Our target is a type II toxin-antitoxin system RelE/ParE family toxin from Xanthomonadaceae: MKPARWRPLALRDVDEAAAWYGAEGGLALELAFTKALESAVTTLMRNPAAGSSRHAVVLKLPQIRVWPLKRFPYLLFYNERATDIVIWRVLHMQRDIPAWMSAHP

Our starting binder is this nanobody, numbered sequentially along its chain: QVQLVESGGGLVQPGGSLRLSCAASGFNSFLYKMIWVRQAPGKGPEWIAYIVGGGVEFRDDSTKGRFTISRDNAKNTLYLQMTSLKPEDTALYYCARSRVSDDEIEYRGPGTQVTVSS

Predicted structure:
Amino acid sequence: MKPARWRPLALRDVDEAAAWYGAEGGLALELAFTKALESAVTTLMRNPAAGSSRHAVVLKLPQIRVWPLKRFPYLLFYNERATDIVIWRVLHMQRDIPAWMSAHP
Amino acid sequence: QVQLVESGGGLVQPGGSLRLSCAASGFNSFLYKMIWVRQAPGKGPEWIAYIVGGGVEFRDDSTKGRFTISRDNAKNTLYLQMTSLKPEDTALYYCARSRVSDDEIEYRGPGTQVTVSS
Repeated sequence: MKPARWRPLALRDVDEAAAWYGAEGGLALELAFTKALESAVTTLMRNPAAGSSRHAVVLKLPQIRVWPLKRFPYLLFYNERATDIVIWRVLHMQRDIPAWMSAHP
Repeated sequence: QVQLVESGGGLVQPGGSLRLSCAASGFNSFLYKMIWVRQAPGKGPEWIAYIVGGGVEFRDDSTKGRFTISRDNAKNTLYLQMTSLKPEDTALYYCARSRVSDDEIEYRGPGTQVTVSS
């Protein structure tokens, strides 16, 4: 199992998403979102190769993999390194993914 | 309904060890910045260490190597393993939650007293 490291923008993405669900559905919905994200991160820590690499060419980030959250319309963007995984972003599926990825090295 | 409850403090001799626990309820601590903080009499609060997600980060080097933060996700509980305790470690120890992107404490527990004395 590889530990997860979070880029600053990924931490901000989580704060924004959790706050949004908390405002929309209270503590119960916020908790459901954070549990879904915890489950996704734990799965990737155990199996770093599980995510799809189909976005790597479009994003010009050859090591990027994408994993969807269960029951929430969010995608987790990460790469695998020798001793850990790096969480790049946690974004709503409706965003223009190529634009925000090229703005953040 | 956010609650943080610490336990495991007490009186211990110099060189001793203690394991502090912080039981969290009302939220998933995995995705928040969870912090161990101590406050000695007459001093301001001191951040000892914090954890986010599956990663561990330390902020204060004065206790690095003697204190280890960890989390049991199944129990939603933080731990602080303290070893080689010194009289200078005497303080009220509490856990706190902040949002991952800032350093403002949103919630804290009442704390558990650690006293290191011969």

Every structure and outcome here is computed rather than measured, so take each as a plausible but untested prediction.

We begin with G55S/R99F. The binder's Gly55, in CDR2, makes a backbone-to-backbone hydrogen bond with target Ala4, while its Arg99, in CDR3, grazes target Asp15. What happens to predicted binding is that it goes down sharply. The model cannot place the variant reliably, and we can't separate the two edits, so the starting design remains the current lead.

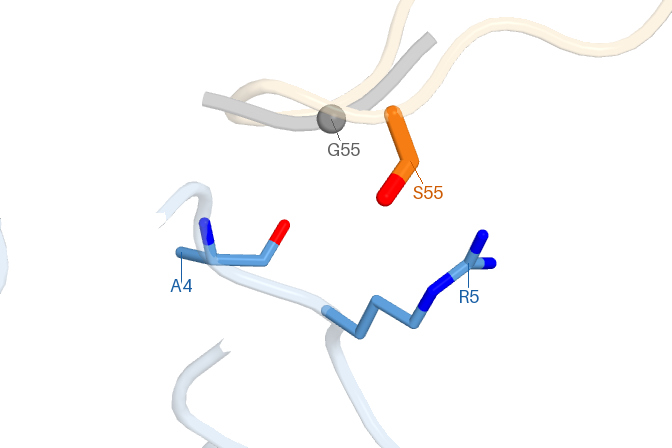
G55S is overlaid on the earlier pose near target Ala4 and Arg5, with the old side chain gray, the new one orange and target residues blue. Dashes in these pictures mark polar contacts in a single prediction; a bond that most other predictions lack is treated as absent in the text.

Round two is L31F, in CDR1, where the binder's Leu31 rests against target Trp6, Val14, Thr34 and Leu37. With this edit, predicted affinity rises substantially. Phe31 keeps those partners and adds target Glu38, probably because the larger ring fills this mostly hydrophobic patch better. The pose shifts too: binder Phe30 moves from target Glu38 and Val41 to Trp6 and Leu11, binder Asn28 settles against Glu38, and binder Val100 leaves Leu11. We carry L31F forward.

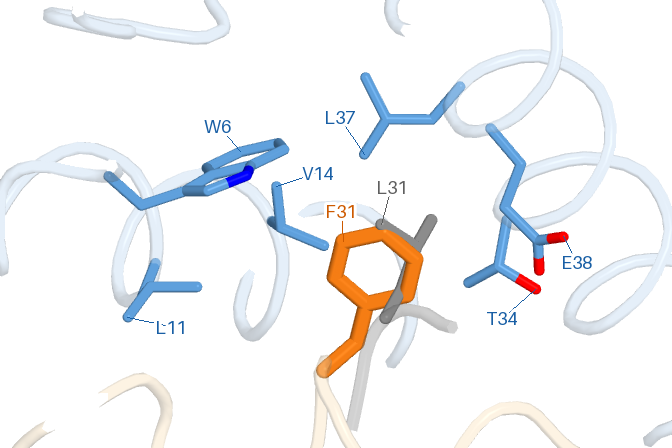
L31F is shown among target Trp6, Val14, Thr34, Leu37 and Glu38.

Next door, F30M replaces the binder ring that now lies against target Trp6 and Leu11. This variant is predicted to perform worse than the current lead. Methionine holds on to Trp6 but loses Leu11, which suggests that a broad ring spans the two better than a flexible chain does. Phe30 stays.

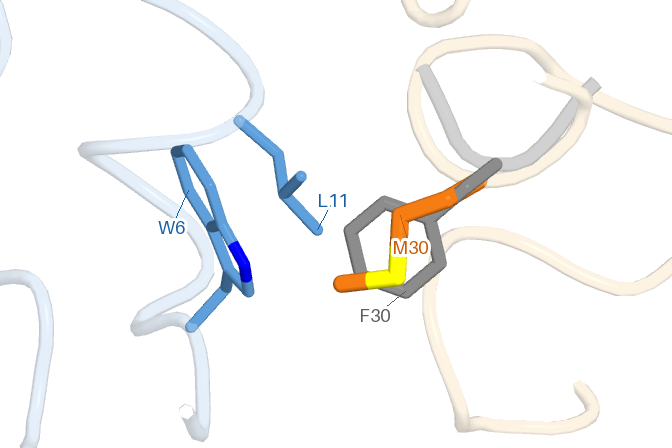
F30M appears beside target Trp6 and Leu11.

Now consider F31Y, which adds a hydroxyl to the binder ring touching target Trp6, Val14, Thr34, Leu37 and Glu38. Per the model, it probably impairs recognition severely. Tyr31 loses Thr34. Elsewhere, binder Val52 and Val100 pick up target Leu11 and Arg12, respectively, but binder Phe30 leaves Leu11, Arg99 loses a salt bridge to target Glu30, and Ser101 loses a hydrogen bond to target Asp15. A hydroxyl is costly to bury, and accommodating it may disturb the wider interface.

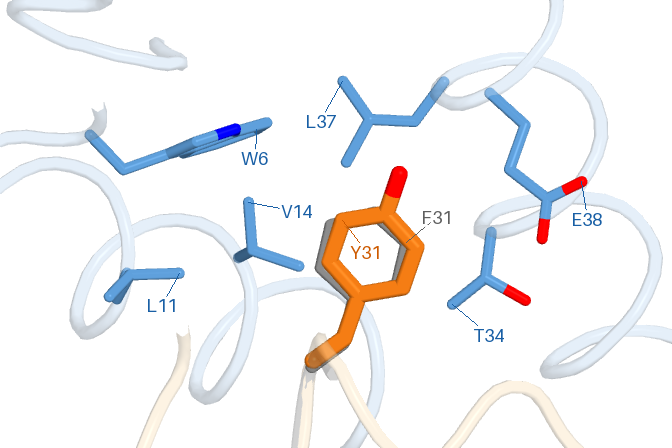
F31Y is shown with target Trp6, Val14, Thr34, Leu37 and Glu38.

Round five, F31R, offers that same patch around target Trp6 and Leu37 a long, positively charged side chain. In comparison to the current lead, this binder shows a large loss of predicted affinity. No dependable pose emerges. Presumably the hydrophobic surface cannot repay the cost of stripping water from arginine.

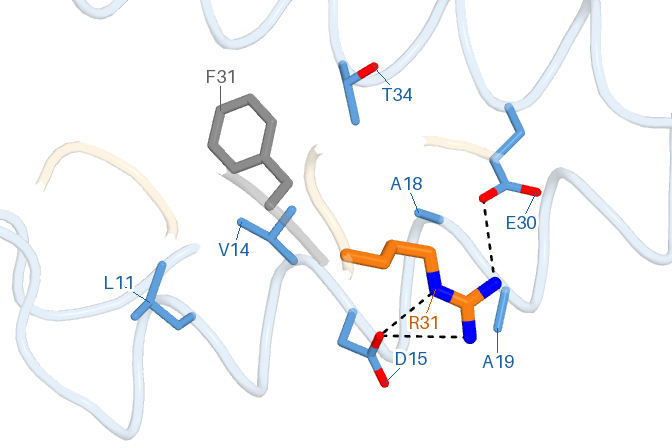
F31R is drawn with target residues including Val14, Asp15, Glu30 and Thr34.

F31L/V100A shrinks two binder residues: Phe31 on its patch, and Val100, which leans on target Asp15 and makes a backbone hydrogen bond to it. When the pair is applied, modelled contact with the target should weaken greatly. The binder's placement becomes uncertain. Undoing L31F could account for much of that, so we can't yet judge V100A, and we keep neither edit.

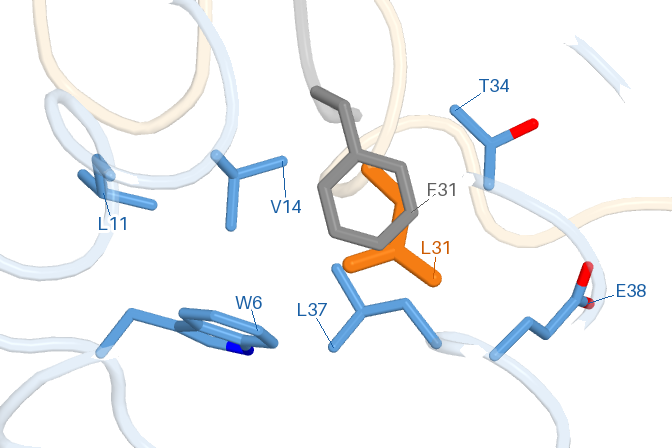
F31L is shown among target Trp6, Val14, Thr34, Leu37 and Glu38.

In round seven we have R99F alone. In the current lead, binder Arg99 lies along target Asp15 and Ala19 and forms a salt bridge with Glu30. What happens to computed binding is that it goes down steeply. There is no trustworthy pose to inspect, but a neutral ring seems a poor replacement for a positive charge between acidic residues.

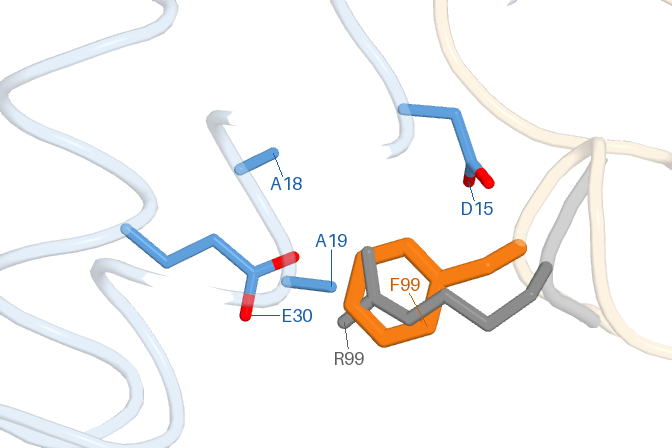
R99F is overlaid on the earlier pose beside target Asp15, Ala18, Ala19 and Glu30.

With R99W, the arginine facing target Asp15, Ala19 and Glu30 becomes a large ring system that can donate a hydrogen bond. The binder's expected affinity falls a long way. Again the model settles on no clear arrangement, so added surface and a neutral donor apparently cannot stand in for arginine.

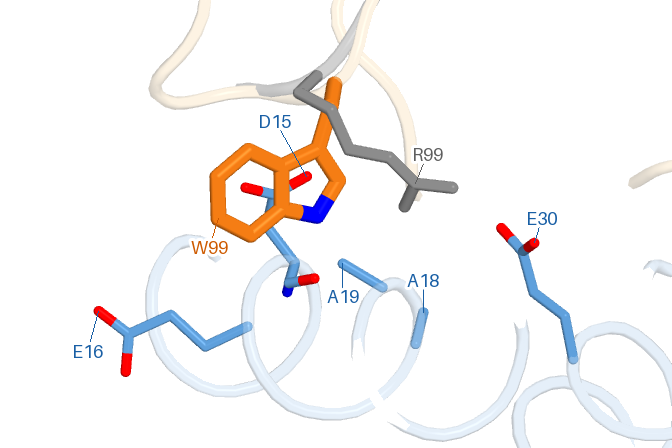
R99W is placed on the earlier pose near target Asp15, Glu16, Ala19 and Glu30.

Round nine combines G54D/V100A. Binder Gly54, in CDR2, has no lasting contact with the target, while Val100 sits on target Asp15. The variant is predicted to perform worse than the current lead. Asp54 finds no steady partner, and Ala100 preserves both the packing and the backbone hydrogen bond. Binder Val52 gains target Leu11, but binder Arg99 loses Asp15, Ala19 and Glu30. The cost may therefore lie in unsettling that arginine, though this round cannot tell us which edit does it.

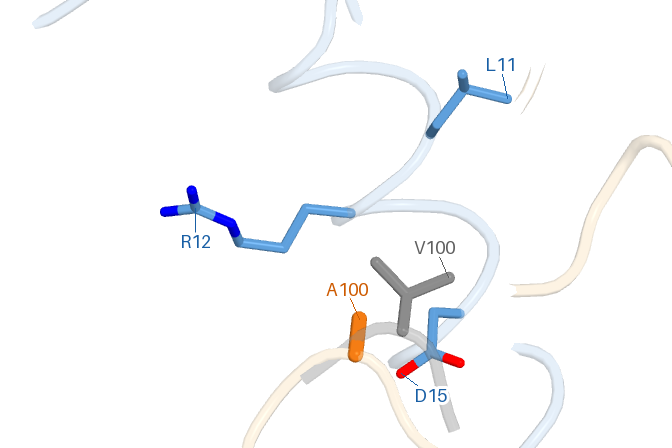
V100A is shown with target Leu11, Arg12 and Asp15.

Back in CDR1, N28H changes a binder asparagine that both nestles against target Glu38 and hydrogen-bonds to it. Per the model, this probably impairs recognition. His28 keeps the hydrogen bond and touches target Thr34, but neither it nor binder Phe31 packs against Glu38 any longer, and binder Phe30 loses target Leu11. The bulkier ring may nudge the loop out of position, so Asn28 stays.

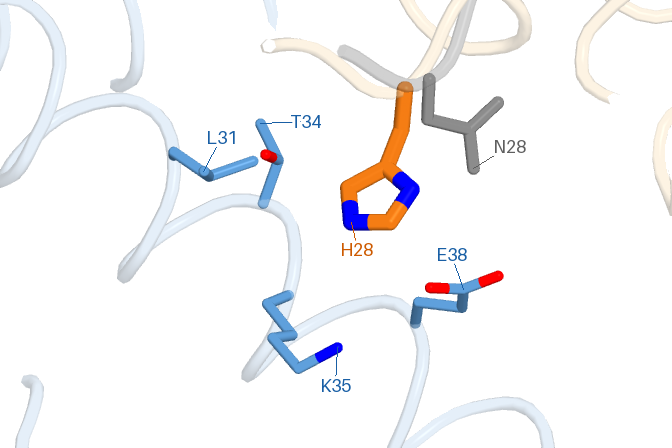
N28H appears beside target Leu31, Thr34, Lys35 and Glu38.

Now we take G54D by itself, at the binder glycine that has no regular target partner. In comparison to the current lead, this binder shows a gain in predicted affinity. Asp54 makes no persistent contact either, so the contacts don't explain the gain. The result does point to V100A as the liability in round nine. G54D joins L31F in the current lead.

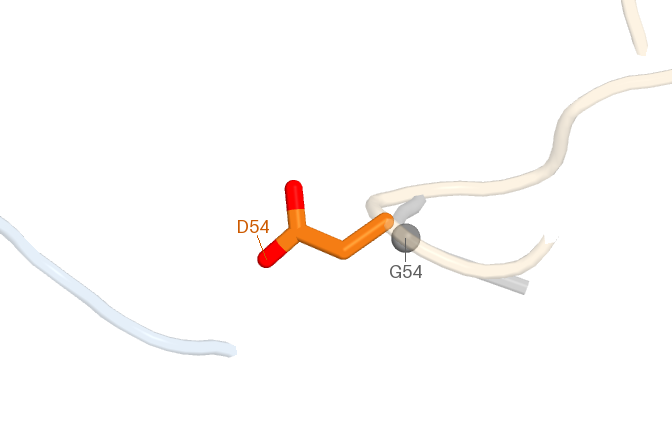
G54D is shown with no target residue close enough to draw.

Round twelve, G55D, puts another aspartate right beside it. In the current lead, binder Gly55 no longer has a steady contact with the target. When this edit is applied, modelled binding should persist essentially unchanged. Asp55 only brushes target Pro8, probably too lightly to matter, and we keep the glycine.

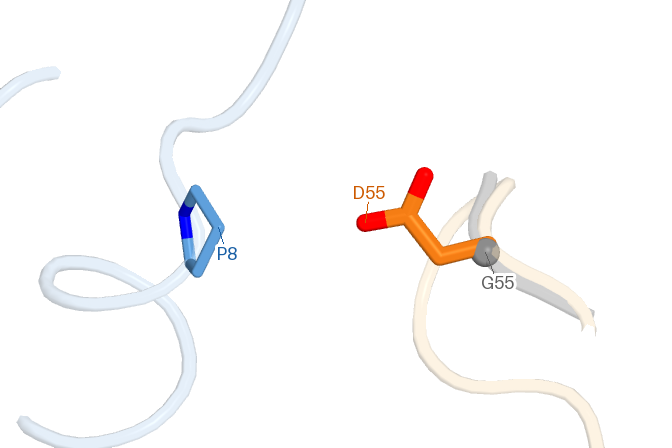
G55D is shown near target Pro8.

R99I puts a branched hydrocarbon where the binder's arginine meets target Asp15, Ala19 and Glu30. What happens to predicted binding is that it drops heavily. The model gives no reliable placement. Isoleucine lacks both the reach and the charge of arginine, and the result suggests that aromatic bulk was not the only trouble with the earlier replacements.

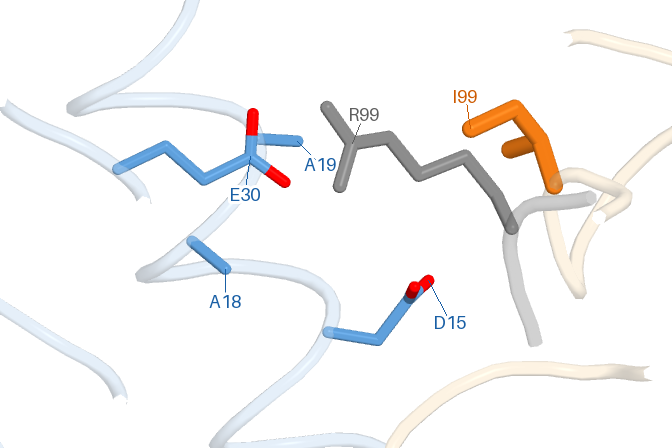
R99I is overlaid on the earlier pose beside target Asp15, Ala18, Ala19 and Glu30.

Round fourteen edits two loops with G26P/S101V. Binder Gly26, in CDR1, just skims the target's Leu31, and binder Ser101, in CDR3, hydrogen-bonds to target Asp15 through backbone and side chain. With this pair, predicted affinity rises. Pro26 now sits against Leu31, and Val101 trades the hydrogen bonds for packing against target Arg12. Binder Arg99 switches its salt bridge from target Glu30 to Asp15, while binder Phe30 lets go of target Leu11. The added nonpolar contact may help, and proline may stiffen its loop, but we can't credit either edit alone. Both go forward.

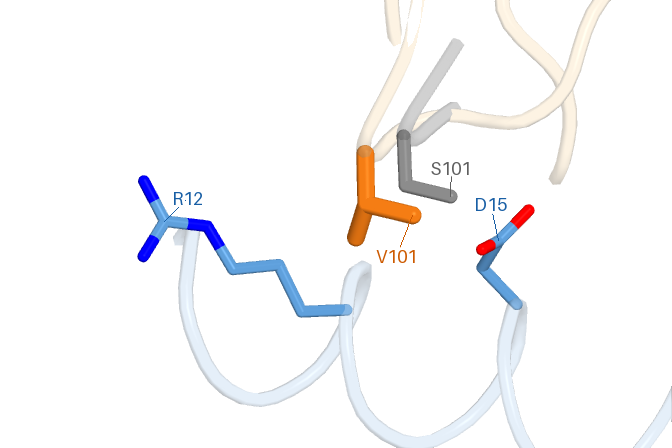
S101V is shown with target Arg12 and Asp15.

Next comes F31V/R99Y. Binder Phe31 still occupies the patch around target Trp6 and Leu37, and binder Arg99 lies on target Asp15 and Ala19, pairing its charge with Asp15. The variant is predicted to perform far worse than the current lead. Its pose is unresolved. Valine may underfill the patch, and tyrosine cannot form the salt bridge, but their shares of the loss are unknown.

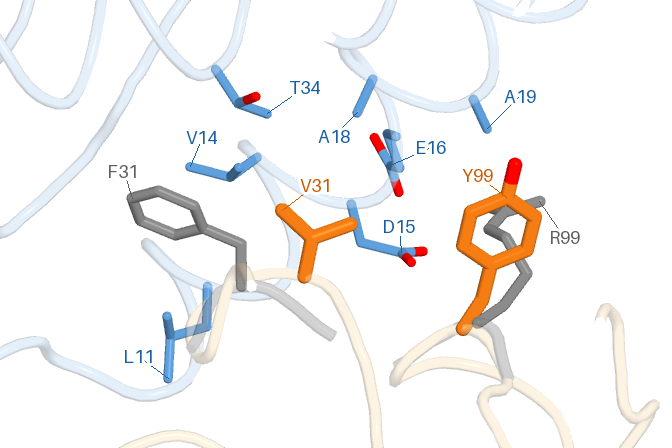
F31V/R99Y is laid onto the earlier pose near target Val14, Asp15, Ala19 and Thr34.

R99H offers target Asp15 and Ala19 a polar ring in place of the binder's arginine. Per the model, it probably impairs recognition, and by a wide margin. His99 still touches Asp15 and hydrogen-bonds to it, but the salt bridge and the Ala19 contact are gone. A shorter, mostly neutral side chain seems insufficient even when it finds a partner.

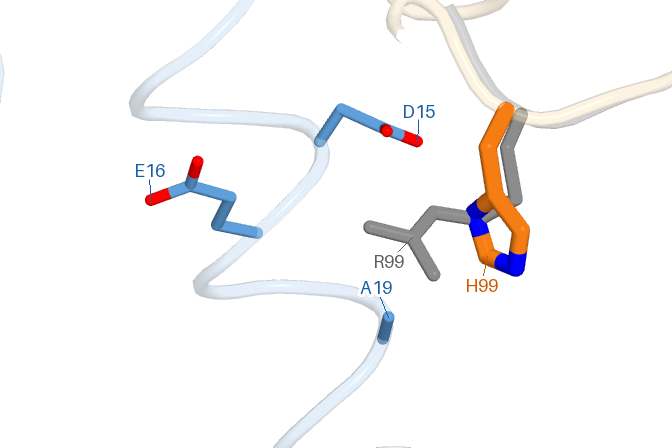
R99H appears beside target Asp15, Glu16 and Ala19.

In round seventeen, F31Y/R99G adds a hydroxyl to the binder ring on the target's Trp6 patch and removes the side chain lying on target Asp15 and Ala19. In comparison to the current lead, this binder shows a major loss of computed affinity. Tyr31 keeps all of phenylalanine's partners, while Gly99 hardly reaches Asp15. Binder Phe30 regains target Leu11, binder Val100 takes over target Arg12 from Val101, and binder Asn28 stops packing against target Glu38. Both a buried hydroxyl and the missing charge could contribute.

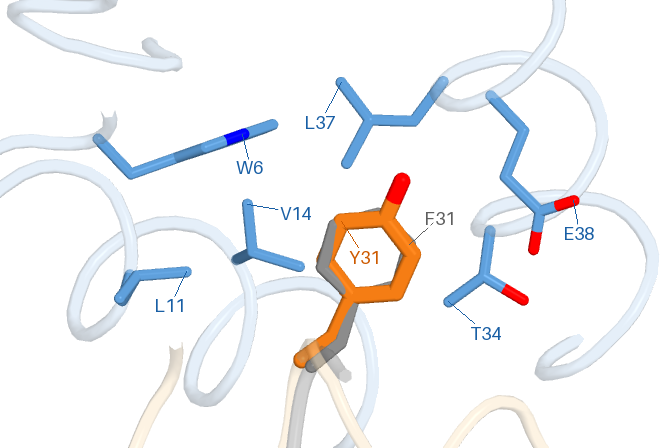
F31Y is shown among target Trp6, Val14, Thr34, Leu37 and Glu38.

Round eighteen brings F31R to the current lead, replacing the binder ring that contacts target Trp6, Val14, Thr34, Leu37 and Glu38. When it is applied, modelled contact with the target should weaken drastically. As in round five, no convincing pose appears, which suggests that the edits adopted since then do not make a charge any more welcome here.

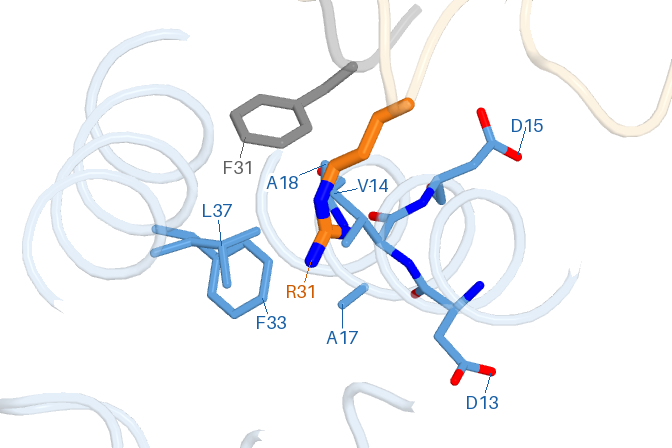
F31R is overlaid on the earlier pose near target Val14, Ala18, Phe33 and Leu37.

The best design of the series is therefore the one from round fourteen, which carries G26P/L31F/G54D/S101V. Its interface is modelled with confidence, and it is predicted to bind far better than the start.

Here is its sequence: QVQLVESGGGLVQPGGSLRLSCAASPFNSFFYKMIWVRQAPGKGPEWIAYIVGDGVEFRDDSTKGRFTISRDNAKNTLYLQMTSLKPEDTALYYCARSRVVDDEIEYRGPGTQVTVSS

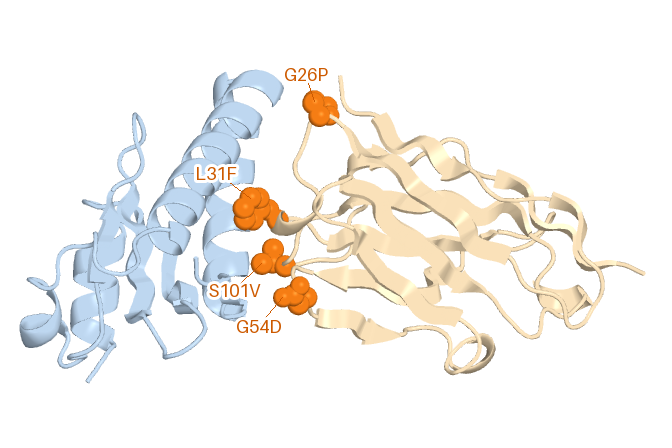
The whole final complex is shown with the target pale blue, the binder pale orange and the side chains that differ from the start as orange spheres.

So what does this target want from a binder? Above all, the predictions favor phenylalanine at binder position 31, against the target's strand residue Trp6 and helical residues Val14, Thr34, Leu37 and Glu38. They also favor arginine at position 99, lying along target Asp15 and Ala19 with an acidic partner for its charge.

Around those anchors, they prefer the binder's Phe30 on target Trp6, a compact Asn28 hydrogen-bonded to target Glu38, and Val100 on target Asp15. Binder Pro26 and Val101 are favored as a pair, against target Leu31 and Arg12, and binder Asp54 is favored for reasons the contacts don't reveal. The rest of the interface goes untested by edits: binder Tyr32 and Arg97 engage target Glu30, while binder Val2 and Val52 touch target Leu27 and Leu11, respectively.

The predictions argue against a smaller, hydroxyl-bearing or positively charged side chain at binder position 31, and against every replacement tried for Arg99. Less strongly, they advise avoiding methionine at 30, histidine at 28 and, by inference, alanine at 100.